# Substitutions in a nanobody designed against a bacterial transporter ATPase

The target was the ATPase component of a bacterial ABC-type nitrate/sulfonate/bicarbonate transport system.

Target sequence: MSVNKIELLGVRKSFALGKNAVRDVVSDVSFKARPGEFVSVIGPSGCGKSTVFNIMAGLEPPSSGHVLVDGRDRTGDCTPFAYMPQKDLLFPWRTILQNTTLGLELAGVKRKDAQKKARELFPAFGLAGFENNLPFELSGGMRQRAAFLRTVVLGRDILLLDEPFGALDSLTRIEMQNWLQEVWSQHAWTAVMITHDIHEAIFLSDRVVVLGARPTSVKLDLRIDLPRPRTLAMSGSREFGLFEEQLLETLHEESRKALAVPAALDAA

Starting nanobody, numbered sequentially along the chain: QVQLQESGGGLVQPGGSLRLSCAASGSTSDIYFMGWYRQPPGKQREWVATINEALIPWYADSVKGRFAISRDNAKNTVYLQMNDLKPEDTAVYYCNAQTGSSFSWGQGTQVTVSS

All structures and effects on binding were computed from models of the complex, and none was measured.

## Trial 1: W58V+F103W

Under W58V+F103W, the binder's predicted affinity moved upward. In CDR3, Phe103 had rested against target Pro135, Phe136 and Arg143, and the larger Trp103 kept these contacts while reaching Pro92. In CDR2, Val58 met target Trp93, as Trp58 had. Wider nonpolar coverage may explain the gain, although neither substitution was tested alone. This variant became the parent sequence.

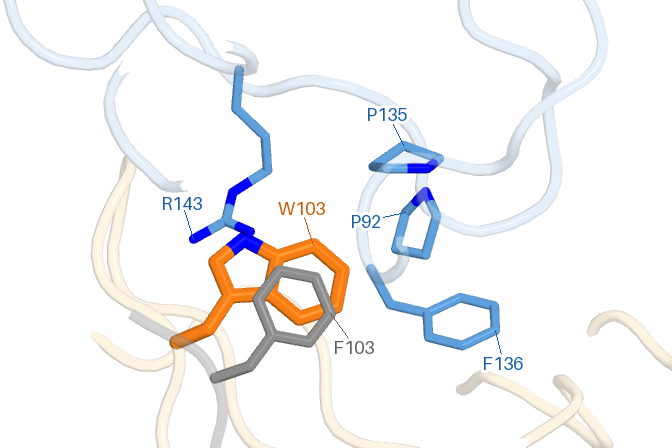
F103W beside target Pro92, Pro135, Phe136 and Arg143, with the old side chain gray, the new one orange and target residues blue. The close-ups each come from a single predicted structure, whose polar contacts are dashed; the discussion ignores those that don't recur across predictions.

## Trial 2: T50V+V58I

T50V+V58I likely disfavored complex formation. Both CDR2 positions kept their target partners, Pro92 and Trp93 for residue 50 and Trp93 for residue 58. In CDR1, however, Phe33 lost contact with target Leu89, suggesting that these conservative changes shifted the fit. The parent sequence was retained.

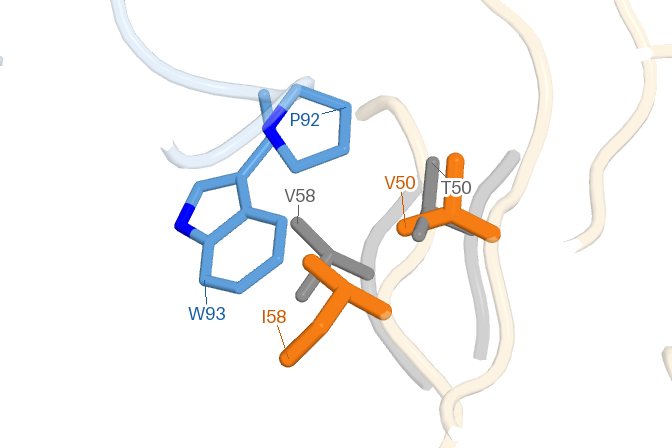
T50V+V58I beside target Pro92 and Trp93.

## Trial 3: Y32W+F33I+G100R

Where Y32W+F33I+G100R was made, predicted affinity fell sharply. No reliable binding arrangement emerged, and the variant was dropped. Binder Tyr32 had hydrogen-bonded to target Lys87, while binder Phe33 had covered a hydrophobic patch of Leu89, Phe91, Pro92 and Trp93. Losing the hydroxyl or the phenyl ring could have been costly, as could placing arginine where CDR3 Gly100 had only grazed target Leu89.

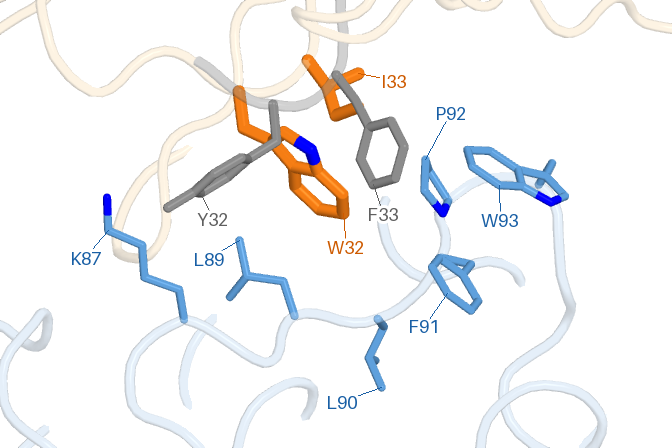
Y32W+F33I beside target Lys87, Leu89, Phe91, Pro92 and Trp93.

## Trial 4: F33L+T50P

Under F33L+T50P, the predicted interface became much weaker. The binder could not be placed with confidence, and the parent sequence stayed. Its Phe33 and Thr50 had shared target Pro92 and Trp93. Leucine lacks a flat aromatic face, and proline can distort a β-strand, so either might have disrupted this packing.

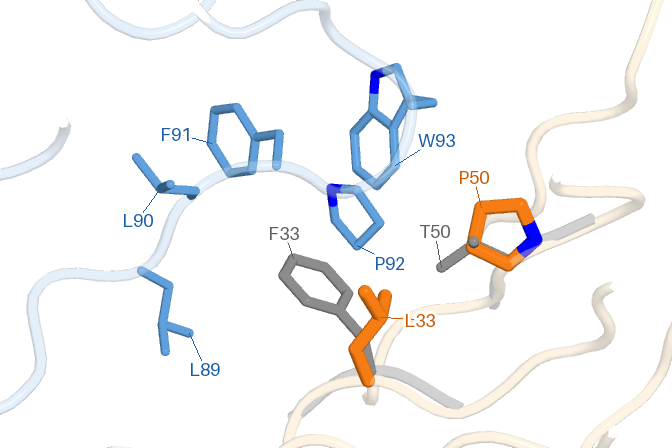
F33L+T50P, overlaid on the parent pose, near target Leu89, Phe91, Pro92 and Trp93.

## Trial 5: F33Q+Q98M+S101K

Under F33Q+Q98M+S101K, computed affinity moved steeply downward. The variant gave no dependable model and was set aside. Glutamine put a polar amide where binder Phe33 had met nonpolar surface, a plausible penalty. Its effect could not be separated from the changes in CDR3, where Gln98 had brushed target Leu89, Leu90 and Pro92, and Ser101 had made a backbone hydrogen bond to target Arg143.

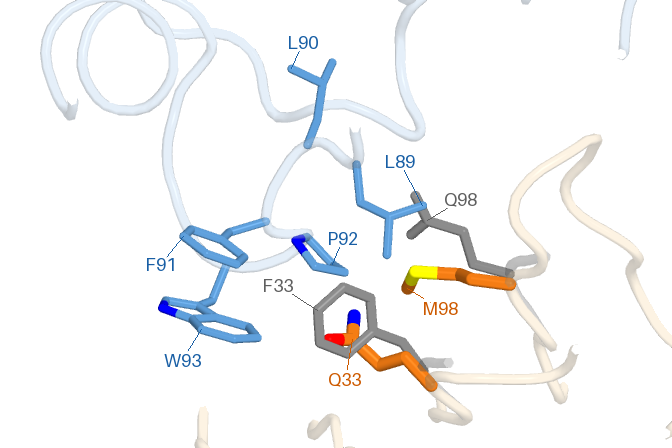
F33Q+Q98M, overlaid on the parent pose, near target Leu89, Leu90, Phe91, Pro92 and Trp93.

## Trial 6: D30Q+F33M

D30Q+F33M was predicted to disfavor complex formation strongly. The binding geometry became uncertain, and neither substitution was kept. Binder Asp30 had formed a salt bridge with target Lys87, which neutral glutamine could not reproduce. Flexible methionine may also have filled the hydrophobic patch less well than the binder's Phe33 ring.

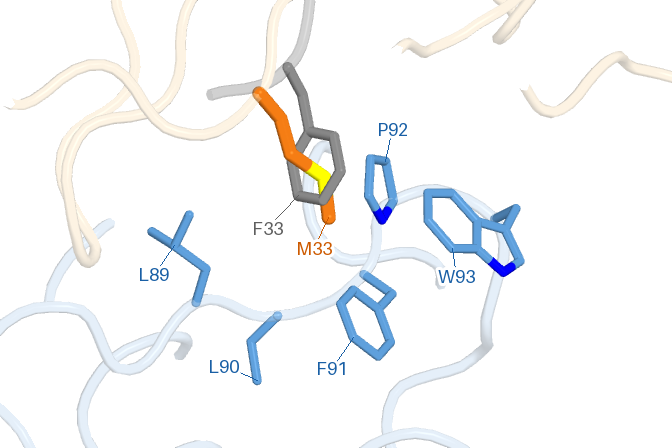
F33M beside target Leu89, Leu90, Phe91, Pro92 and Trp93.

## Trial 7: V58H+Q98W+W103I

Where V58H+Q98W+W103I was made, predicted affinity climbed. Binder Gln98 had scarcely reached the target, whereas Trp98 lay against its Pro92, Pro135 and Phe136. The binder's smaller Ile103 gave up both prolines but kept target Phe136 and Arg143, and its His58 maintained the contact with target Trp93.

In effect, the CDR3 tryptophan had changed position. Aromatic faces pair well with proline rings, and position 98 may have offered a better approach to them, though the gain belonged to all three substitutions together. This variant became the parent sequence.

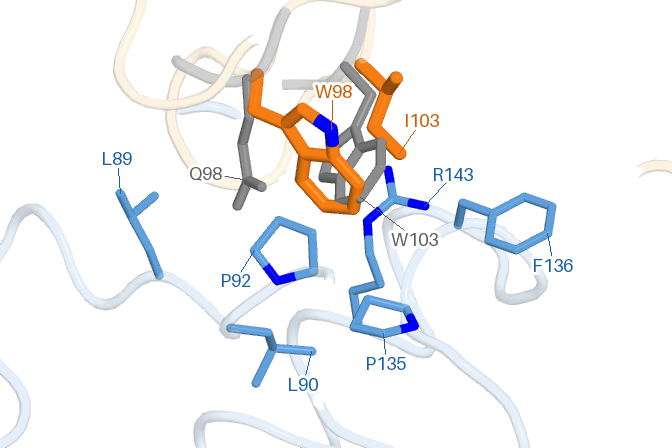
Q98W+W103I beside target Leu89, Leu90, Pro92, Pro135, Phe136 and Arg143.

## Trial 8: T50V+S101R

Under T50V+S101R, the modelled interface became neither clearly stronger nor weaker. Binder Val50 kept threonine's contacts with target Pro92 and Trp93. In place of serine's backbone bond to target Arg143, binder Arg101 hydrogen-bonded to the target backbone at Gln86, Glu163 and Pro164 and touched Gln144 and Ala167. The cost of desolvating and ordering a long charged side chain may have offset these additions. The parent sequence was unchanged.

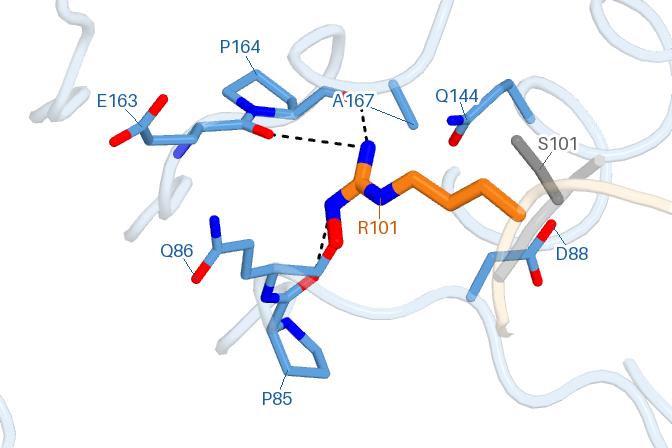
S101R beside target Gln86, Gln144, Glu163, Pro164 and Ala167.

## Trial 9: F33M+S101K

Under F33M+S101K, expected affinity moved downward. Binder Met33 reached target Pro92 and Trp93 but lost Leu89 and Phe91, and binder Thr50 parted from Trp93. In CDR3, Lys101 traded the backbone bond to target Arg143 for contact with Ala167. Thinner coverage of the hydrophobic patch probably contributed, and the variant was discarded.

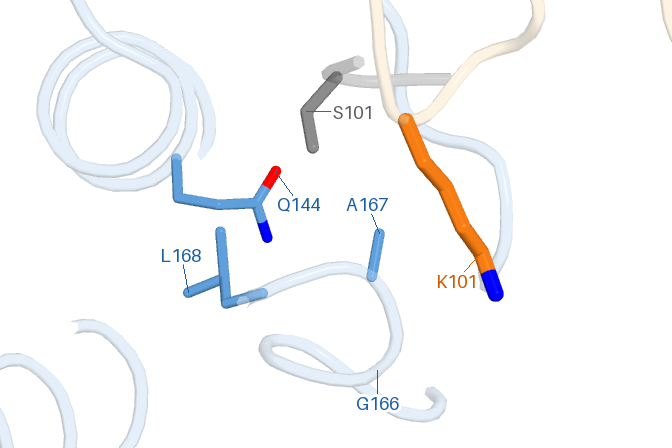
S101K beside target Gln144, Gly166, Ala167 and Leu168.

## Trial 10: F33L+G100I

F33L+G100I likely disfavored complex formation by a wide margin. No trustworthy placement was found, so the parent sequence stood. Leucine again replaced the binder ring that had spanned target Leu89, Phe91, Pro92 and Trp93. Isoleucine might also have crowded or stiffened CDR3 where glycine had skirted target Leu89.

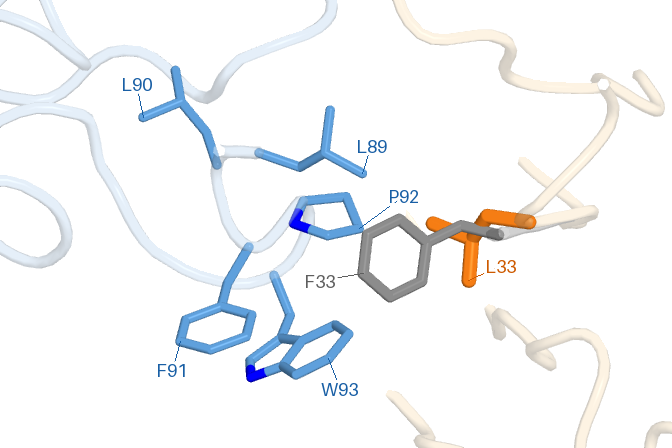
F33L beside target Leu89, Leu90, Phe91, Pro92 and Trp93.

## Trial 11: F33H+S101W+I103L

Where F33H+S101W+I103L was made, predicted affinity dropped steeply. Binder Trp101 kept the backbone bond to target Arg143 and added contacts with Met84, Asp88, Gln144 and Ala147. However, binder His33 lost target Leu89 and Phe91, and binder Leu103 held target Phe136 but lost Arg143. The new contacts apparently could not compensate, and the smaller, more polar histidine ring seemed a poor stand-in for phenylalanine. Nothing was carried forward.

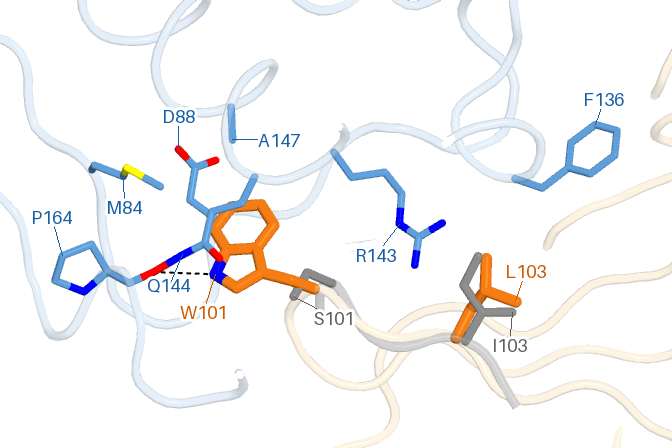
S101W+I103L beside target Met84, Asp88, Phe136, Arg143, Gln144 and Ala147.

## Trial 12: Y32F+H58Y+G100Y

Under Y32F+H58Y+G100Y, the predicted interface stayed about as strong. Binder Phe32 kept target Leu89 but, lacking a hydroxyl, lost the hydrogen bond to Lys87. Binder Tyr100 settled against both of those residues, and Tyr58 preserved the contact with target Trp93. Elsewhere, binder Phe33 lost target Leu89, and binder Ser101 lost its bond to target Arg143. Gains and losses may have cancelled, and the parent sequence was retained.

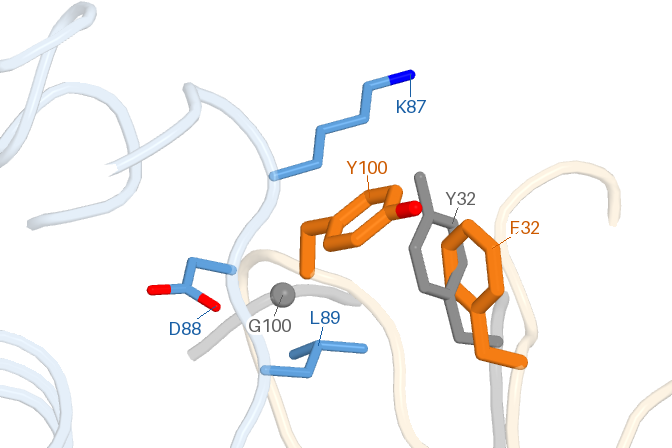
Y32F+G100Y beside target Lys87, Asp88 and Leu89.

## Trial 13: Y32D+S102G

Under Y32D+S102G, predicted affinity moved upward. Binder Asp32 remained against target Lys87 and Leu89 and replaced tyrosine's hydrogen bond with a salt bridge to the lysine. Binder Asp30 also gained a backbone hydrogen bond to that residue.

In CDR3, Gly102 gave up serine's hydrogen bond to the backbone of target Ala167 and only skimmed Arg143, to which binder Ser101 no longer bonded. Charge pairing at Lys87 plausibly outweighed these losses, although glycine may also have relaxed the loop. Both substitutions were kept.

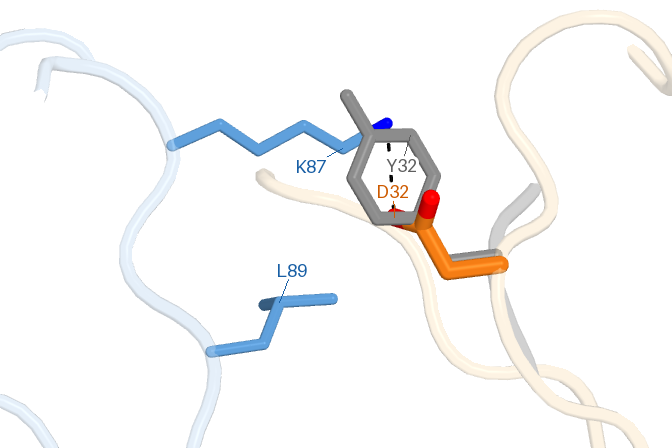
Y32D beside target Lys87 and Leu89.

## Trial 14: D30I+F33T+I103F

D30I+F33T+I103F was computed to disfavor complex formation severely. The variant had no convincing bound orientation and was not adopted. Threonine was probably too small and polar for the patch beneath binder Phe33. The other substitutions could have disturbed the backbone bond from binder Asp30 to target Lys87, or the fit of residue 103 against target Phe136 and Arg143.

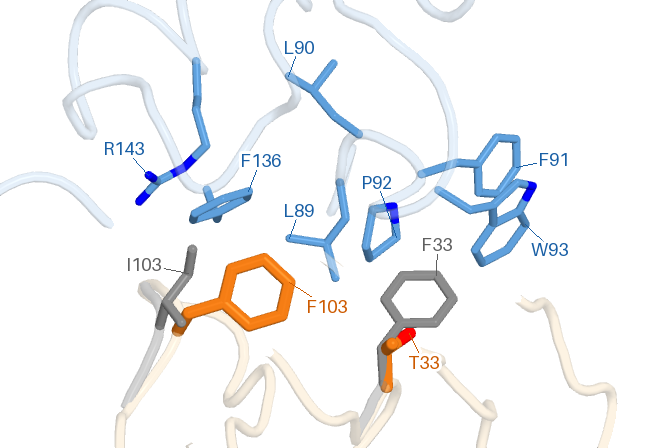
F33T+I103F, overlaid on the parent pose, near target Leu89, Phe91, Pro92, Trp93, Phe136 and Arg143.

## What the target wants from a binder

The best design came from trial 13. It carried Y32D+W58H+Q98W+S102G+F103I and was predicted to bind far better than the starting nanobody, through a confidently modelled interface.

Final sequence: QVQLQESGGGLVQPGGSLRLSCAASGSTSDIDFMGWYRQPPGKQREWVATINEALIPHYADSVKGRFAISRDNAKNTVYLQMNDLKPEDTAVYYCNAWTGSGISWGQGTQVTVSS

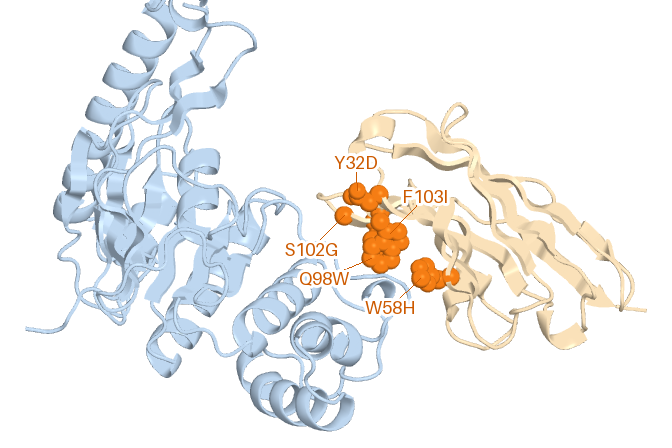
The final complex, with the target pale blue, the binder pale orange and side chains that differ from the start as orange spheres.

The predictions favored broad coverage of two neighboring hydrophobic surfaces. Binder Phe33 spanned target Leu89, Phe91, Pro92 and Trp93, with binder Trp47, Thr50 and His58 also gathered around that tryptophan. Position 58 kept this contact with every side chain tried. Around target Pro135 and Phe136, the favored binder pairing was a large aromatic at 98 and a branched aliphatic at 103, while framework Tyr37, Arg45 and Trp105 also met Phe136. Opposite target Lys87, the best design placed acidic residues at 30 and 32, accompanied by glycine at 102 in CDR3.

The predictions argued most consistently against replacing binder Phe33. Every variant without it fared worse, usually much worse, although each also carried other substitutions. Replacing binder Thr50 or enlarging residues 100 and 101 never accompanied a predicted gain, even when new contacts formed.